# Editing a minibinder against a Thalassobaculum litoreum HEXXH protein

The target is a HEXXH motif-containing protein from Thalassobaculum litoreum, possibly a single domain of it. Its binding site is mostly helical, with nonpolar side chains bordered by charged residues and loops.

Target sequence: MLNDILDARAVRIDDADVYFSPWRGTARPASGFLHAVFVFSIVMQFLKTAYLAGKEQGGSLEDRIRLEQARLEHAVDGTTQLIKRIGLDWLENLVFDNLNRALQEVRQHG

Starting 93-residue minibinder: MSKLKKILKEYKKEYKKNGKNKKLDKKVIKFAKKNIDKFTEEDIFAIVDLVEDDESSNVALILLLIVVLKFSGGKNPSIKELLEELEKKLENQ

Folding the sequences together gives this model.
């Protein structure tokens, strides 16, 4: 998904740069780190949407949302550094629009 | 074990054995679209597990996006655009 967009616009990410990934518990090449941030921002939106739709049973969804919140929050500094280093406004908007949606409280709709 | 979890288990087994299968991809997505209102918490976690197994899986990402759109009432233009792009890519693989 994100990698296809980058390839289509001839964007190269320098994978000599490494960033700590909360999902793997280790450093990852920049492209893998950024991809994980993008994908798990969508996972967070998915979990919150399911929670608001009443899919919670016994607190397990709430616990997972708290975990993914902490992981995404931990990744913010690395994401900021990487996006500033790449220096493309459209990529910054794409990544941070998605990340900010994931970290914001989602209003309940009937 | 939920029906979706069983289907995803068989999907992963077939994918490991024979690789990409466009017909199976479409079958999984069609099942999810047809049964999305009946998904339980176990089904929600089964989709997340599929993503964690392969972060690059177009099928897994499509499953995430259809659920987000369904339960948000279709009011997320960015998610709708991502879903359309992934479904087009799936048709062209």
């Amino acid at each position: 998904m994100l990698n296809d967009i980058l390839d289509a616009r001839a964007v190269r990410i320098d994978d000599a740069d490494v960033y700590f990934s909360p999902w793997r518990g280790t450093a990852r090449p920049a492209s893998g780190f950024l991809h994980a941030v993008f994908v798990f921002s969508i996972v967070m939106q998915f979990l919150k949407t399911a929670y608001l739709a009443g899919k919670e049973q016994g607190g397990s969804l709430e616990d997972r949302i708290r975990l993914e919140q902490a992981r995404l929050e931990h990744a913010v500094d690395g994401t900021t550094q990487l996006i500033k280093r790449i220096g493309l406004d459209w990529l910054e908007n794409l990544v941070f629009d998605n990340l900010n949606r994931a970290l914001q409280e989602v209003r309940q709709h009937g | 074990m939920s029906k979706l979890k069983k289907i995803l288990k068989e999907y992963k087994k077939e994918y490991k054995k024979n690789g990409k299968n466009k017909k199976l991809d479409k079958k999984v997505i069609k099942f999810a679209k047809k049964n999305i209102d009946k998904f339980t918490e176990e089904d929600i976690f089964a989709i997340v597990d599929l993503v964690e197994d392969d972060e690059s899986s177009n099928v897994a990402l499509i499953l995430l996006l259809i659920v987000v759109l369904k339960f948000s009432g279709g009011k997320n233009p960015s998610i709708k655009e991502l879903l359309e792009e992934l479904e087009k890519k799936l048709e062209n693989q």

Initially, binder helices 3 and 4 covered the target's Val43 and Phe46, while helix 5 reached the target's N-terminus. All structures and outcomes here were computed, with no affinity ever measured. Each mutant was made from the best design so far and compared with it.

## S78Y

S78Y was evaluated for its effect on binding, and the prediction was favorable. Ser78, in binder helix 5, had made no lasting contact, whereas tyrosine reached the target's Leu94 and Asn98. The larger ring probably helped by covering surface that serine could not reach. The edit was kept.

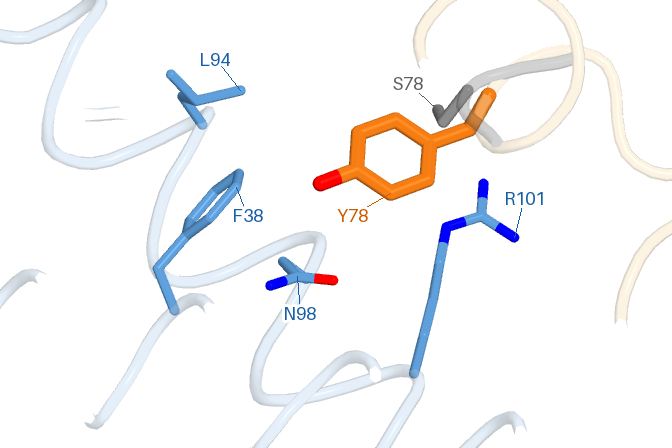
S78Y near target Phe38, Leu94, Asn98 and Arg101, with the old side chain gray, the new one orange and target residues blue. Each close-up shows one of several predicted models, with close polar atoms joined by dashes; some don't hold up in repeat predictions, and the text doesn't count them.

## E41D + L61I

What E41D + L61I produced was weaker predicted binding. Binder Glu41, in helix 3, had hydrogen-bonded to the backbone of target Gln57 and Leu61; the shorter aspartate only touched Gln57. In helix 4, isoleucine retained the contact with target Met1 but lost Val39. Either loss could have mattered, and neither edit was kept.

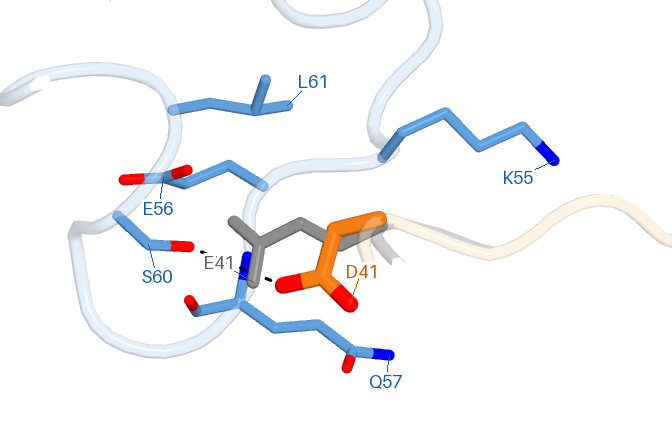
E41D beside target Lys55, Glu56, Gln57, Ser60 and Leu61.

## I44R + F45W

Against the best design so far, I44R + F45W likely lost on binding, by a wide margin. In helix 3, Arg44 still met target Phe46 but lost Ala50, while Trp45 exchanged target Ser60 and Arg64 for Leu47. Backbone hydrogen bonds to target Lys55 and Gln57 also vanished, despite new contacts elsewhere. Charge and extra bulk may have fitted poorly against this largely nonpolar patch.

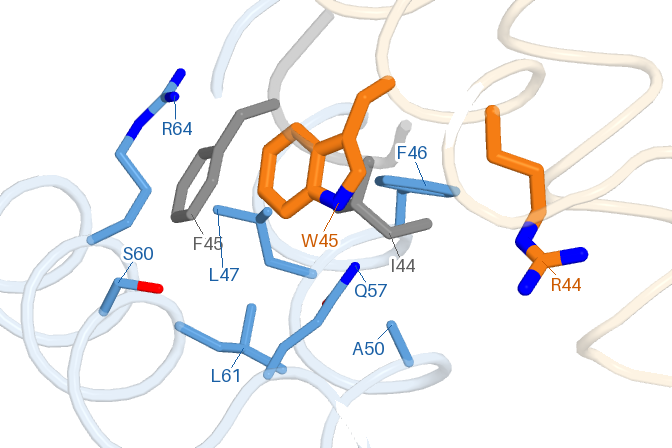
I44R + F45W among target Phe46, Leu47, Ala50, Ser60, Leu61 and Arg64.

## I47T + V48W

The bottom line on I47T + V48W was much poorer predicted binding. Binder Ile47 and Val48 had both rested against target Phe46, with Val48 also touching Val43. The mutant could not be placed reliably, so its contacts were unknown. Plausibly, threonine offered too little nonpolar surface or tryptophan needed too much room.

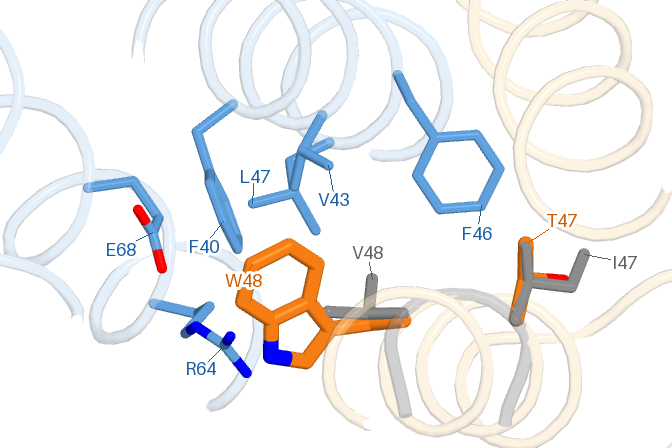
I47T + V48W superposed on the earlier design's pose, near target Val43, Phe46 and Leu47.

## I47T + E52L + L82V

Here is what I47T + E52L + L82V did to the binder: it sharply lowered predicted affinity. Thr47 still touched target Phe46, and Val82 still touched target Met1. Leu52 stayed against target Phe40 but could not form glutamate's salt bridge with Arg64. That missing charge was one possible cause, though binder Leu64 also lost contact with target Ile42.

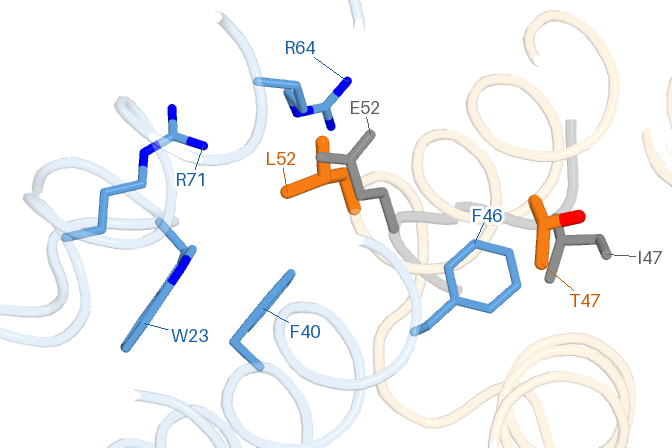
I47T + E52L near target Phe40, Phe46, Arg64 and Arg71.

## L61F + L64T + L82P

L61F + L64T + L82P was evaluated, and the computed call was strongly unfavorable. The binder's leucines had covered target Met1, Val39, Ile42, Val43 and Phe46. Afterward, Phe61 had no stable partner, Thr64 only grazed Ile42, and Pro82 met Ile5 instead of Met1. Much nonpolar contact was gone, and proline, lacking a backbone NH, may also have distorted helix 5.

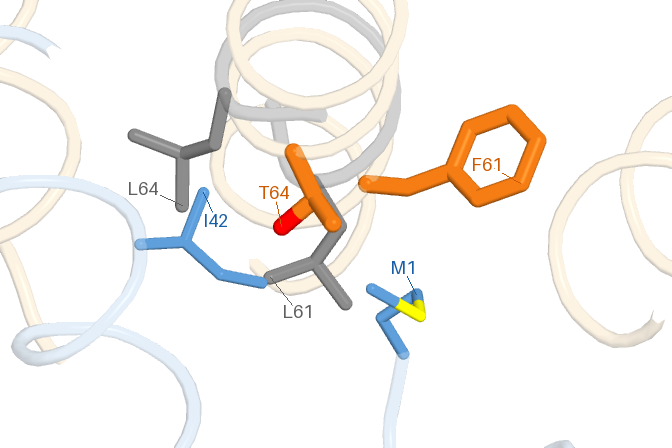
L61F + L64T near target Met1 and Ile42, with the earlier binder superposed on the mutant's pose.

## V68M + L82M

What V68M + L82M produced was tighter predicted binding. In helix 4, Val68 had touched only target Phe46, while methionine added Gln45 and Thr49. Met82 held target Met1 and added Ile42. These flexible side chains seemed to fill space along the target helix, and binder Glu52 also gained a salt bridge with target Arg71. Both edits were carried forward, although their shares of the gain were not separated.

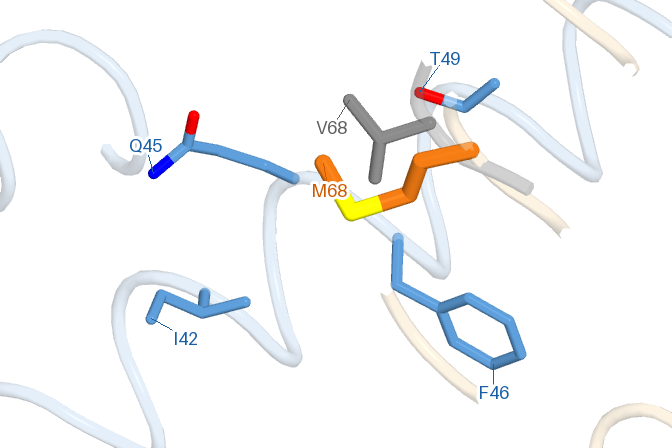
V68M beside target Ile42, Gln45, Phe46 and Thr49.

## D37S

Against the best design so far, D37S likely tied on binding. Asp37, in binder helix 2, had by now only a glancing contact with target Lys55, as did serine. Its charge apparently contributed little, and aspartate stayed.

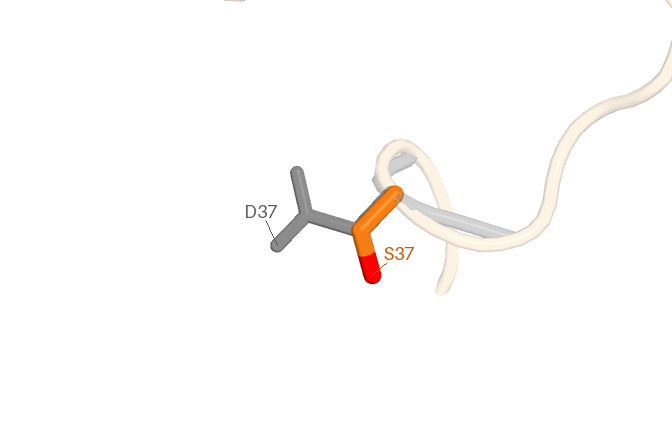
D37S, with no target residue near enough to be drawn.

## V48A

The bottom line on V48A was essentially unchanged predicted binding. Binder Val48 had sat against target Val43 and Phe46, whereas alanine only brushed them, along with Leu47 and Arg64. The position evidently tolerated a smaller nonpolar residue, but with nothing gained, valine remained.

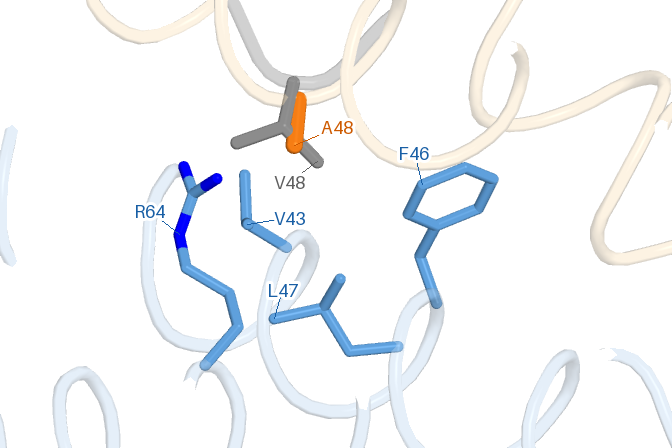
V48A facing target Val43, Phe46, Leu47 and Arg64.

## F45M + D49Q + F71L

Here is what F45M + D49Q + F71L did: it raised predicted affinity. Met45 retained target Arg64 but gave up Ser60 and Leu61, and Gln49 lost aspartate's faint contact with Arg64. Leu71, in helix 4, matched phenylalanine's contacts with target Ala50, Ala53 and Lys55. Meanwhile, binder Glu41 gained hydrogen bonds to the backbone of target Gly58 and Ser60. Replacing the rigid rings perhaps let the binder settle against that stretch. All three edits were kept.

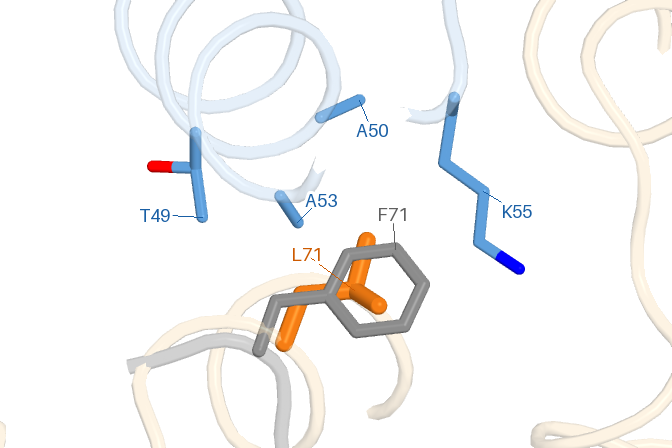
F71L beside target Thr49, Ala50, Ala53 and Lys55.

## Q49D

Q49D was evaluated, and the prediction was neutral. Restoring aspartate in helix 3 made a salt bridge with target Arg64 where glutamine had lacked a steady partner. Exposed ion pairs often gain little over their interactions with water. The tie suggested that the preceding gain came from F45M, F71L or both. Gln49 stayed.

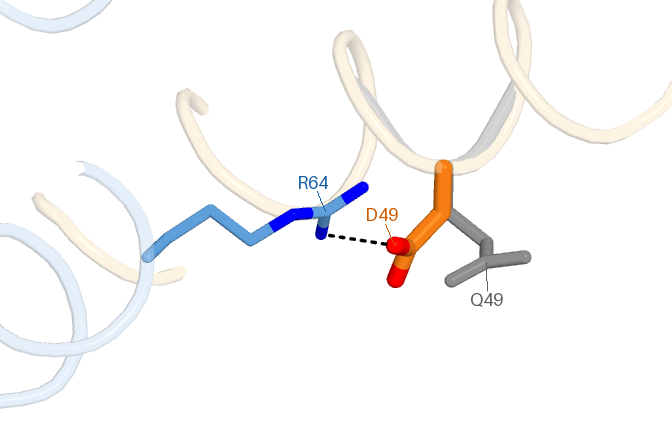
Q49D next to target Arg64.

## E41G + N76D

What E41G + N76D produced was about the same predicted binding. Glycine gave up binder Glu41's hydrogen bonds to the target backbone at Gly58, Ser60 and Leu61, holding Gln57 through its own backbone. It also removed a negative charge near target Glu56. Binder loop residue 76, previously unengaged, formed a salt bridge with target Arg101. Gains and losses may have cancelled, and neither edit was adopted.

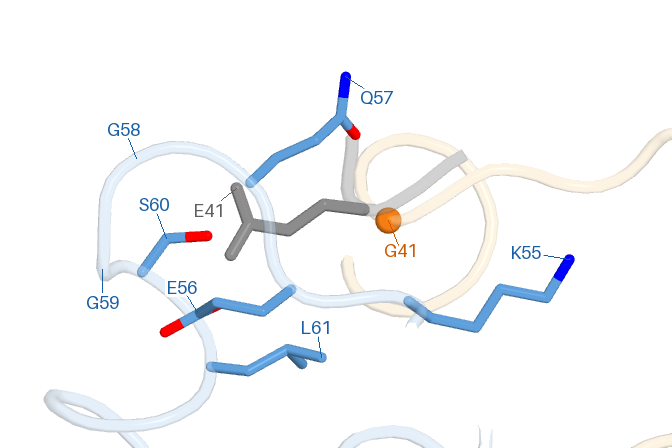
E41G beside the target stretch from Lys55 to Leu61.

## M45L

Against the best design so far, M45L likely drew level on binding. Binder Met45 had touched target Arg64, and leucine added Ser60 and Leu61. Both medium-sized nonpolar side chains appeared to fit, and the extra contacts brought no clear benefit. Methionine was retained.

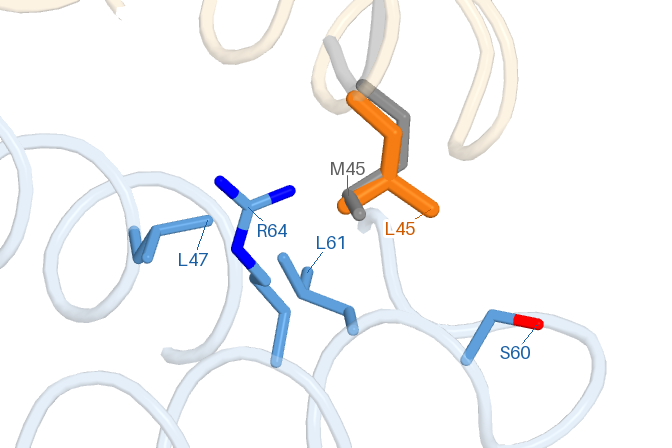
M45L near target Leu47, Ser60, Leu61 and Arg64.

## K38D + V48A + L65F

The bottom line on K38D + V48A + L65F was far poorer predicted binding, with a changed pose. Binder position 38 had no lasting contact before or after. Ala48 lost target Phe46 and Leu47 and only skimmed Val39 and Val43, while Phe65 met target Phe38 where leucine had grazed Ile42. V48A alone had been tolerated in an earlier design, so the other edits or the combination were likelier causes.

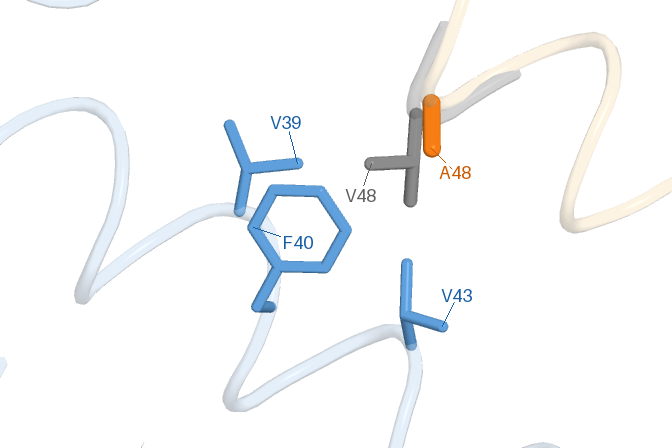
V48A near target Val39, Phe40 and Val43, with the earlier binder superposed on the mutant's pose.

## D37F + F39V + Y78D

Here is what D37F + F39V + Y78D did: it lowered predicted affinity. Phe37 lost the faint contact with target Lys55, while loop residue Val39 preserved its backbone hydrogen bond to that lysine. Binder Tyr78 had hydrogen-bonded to target Asn98 and leaned against Arg101; aspartate scarcely reached Arg101, despite its complementary charge. Losing the ring was the likeliest cause, consistent with S78Y, though it was not isolated here.

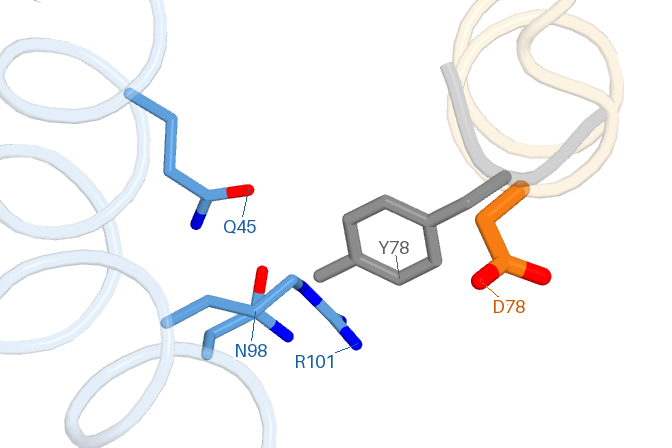
Y78D near target Gln45, Asn98 and Arg101.

## E55T + N58L

E55T + N58L was evaluated, and the computed call was neutral. In the binder's loop, Thr55 lost glutamate's salt bridge with target Arg28 but retained the backbone bond to His35 and contact with Phe40. It added another hydrogen bond to His35 and touched Val39, which may have compensated. Binder position 58 stayed unengaged, and neither edit was kept.

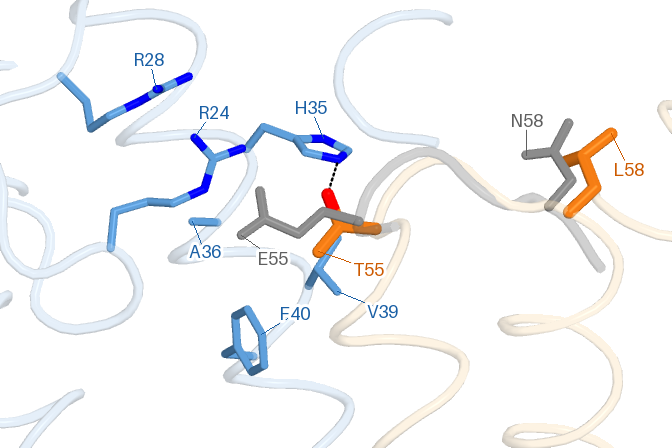
E55T + N58L near target Arg28, His35, Val39 and Phe40.

## I44K + V48I + E52K

What I44K + V48I + E52K produced was much weaker predicted binding, with no trustworthy arrangement of the complex. Binder Ile44 and Val48 had covered the nonpolar patch around target Phe46, and Glu52 had paired with target Arg64 and Arg71. Lysines probably brought an unwelcome charge to that patch and repelled the arginines, although no edit could be blamed individually.

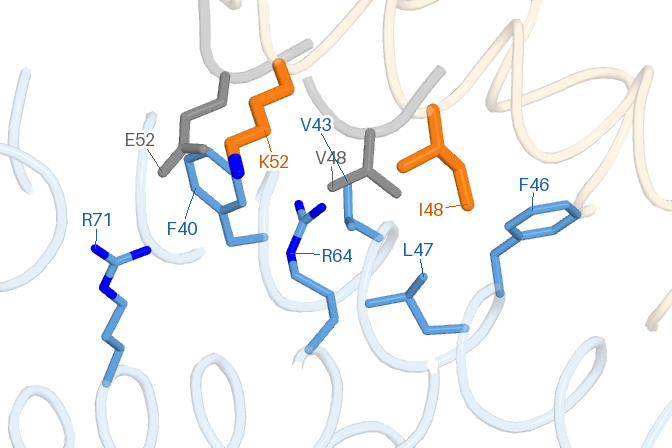
V48I + E52K near target Val43, Phe46, Arg64 and Arg71.

## L61Q + L65F + N76D

Against the best design so far, L61Q + L65F + N76D likely tied on binding. Gln61 traded leucine's nonpolar contact with target Met1 for a hydrogen bond to its backbone. Phe65 now lay against target Met1 and Ile42, and Asp76 again paired with target Arg101, but binder Met82 lost Ile42. The exchanges seemed to balance, showing that L65F could be tolerated in some company. None was adopted.

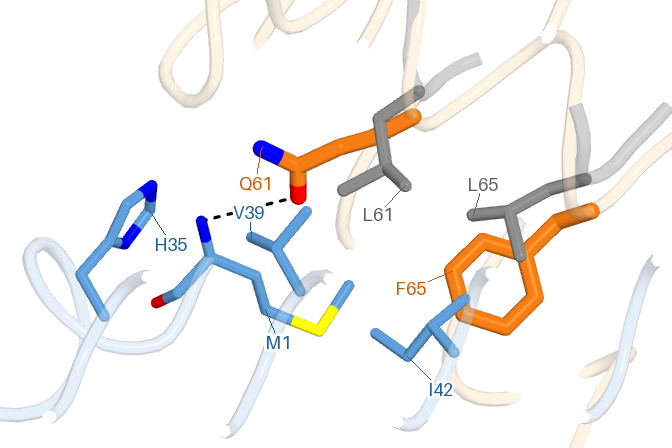
L61Q + L65F beside target Met1, His35, Val39 and Ile42.

## The final design

The best design overall carried F45M + D49Q + V68M + F71L + S78Y + L82M. Its predicted binding was far better than that of the starting design, and its interface was modelled with confidence.

Final sequence: MSKLKKILKEYKKEYKKNGKNKKLDKKVIKFAKKNIDKFTEEDIMAIVQLVEDDESSNVALILLLIVMLKLSGGKNPYIKEMLEELEKKLENQ

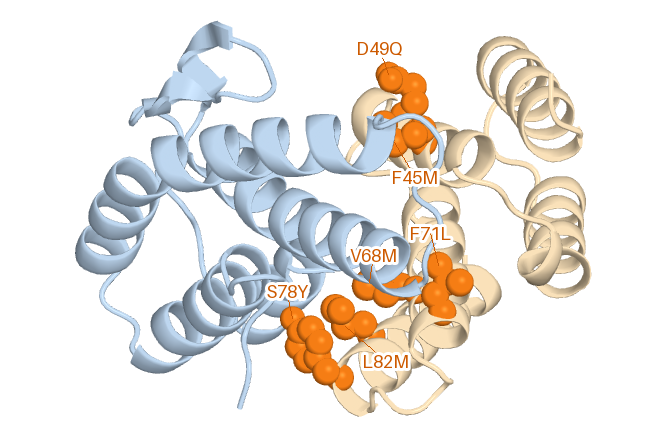
The final complex, with the target pale blue, the binder pale orange and side chains that differ from the start as orange spheres.

## What this target wants from a binder

The predictions favored a nonpolar core around target Val43 and Phe46, supplied by binder Ile44, Ile47, Val48, Val51, Leu64, Val67 and Met68. Around it, they favored methionine or leucine at binder position 45, Leu71 against target Ala50 and Ala53, and Met82 spanning target Met1 and Ile42. The best-isolated gain came from Tyr78, which finally lay against target Asn98 and Arg101.

Among polar contacts, the predictions supported keeping binder Glu52 opposite target Arg64 and Arg71. Binder Glu41 bonded to the target backbone around Gln57 and binder Glu55 paired with target Arg28, but each could be replaced in a mutant that gained other contacts. New salt bridges from binder positions 49 and 76 brought no net predicted gain.

The changes to avoid in the binder were positive charge at 44, threonine at 47 or 64, tryptophan at 45 or 48, loss of the acid at 52, aspartate at 78 and proline at 82. Each was tried only alongside other edits, so these warnings remain inferences from combinations that the predictions disfavored.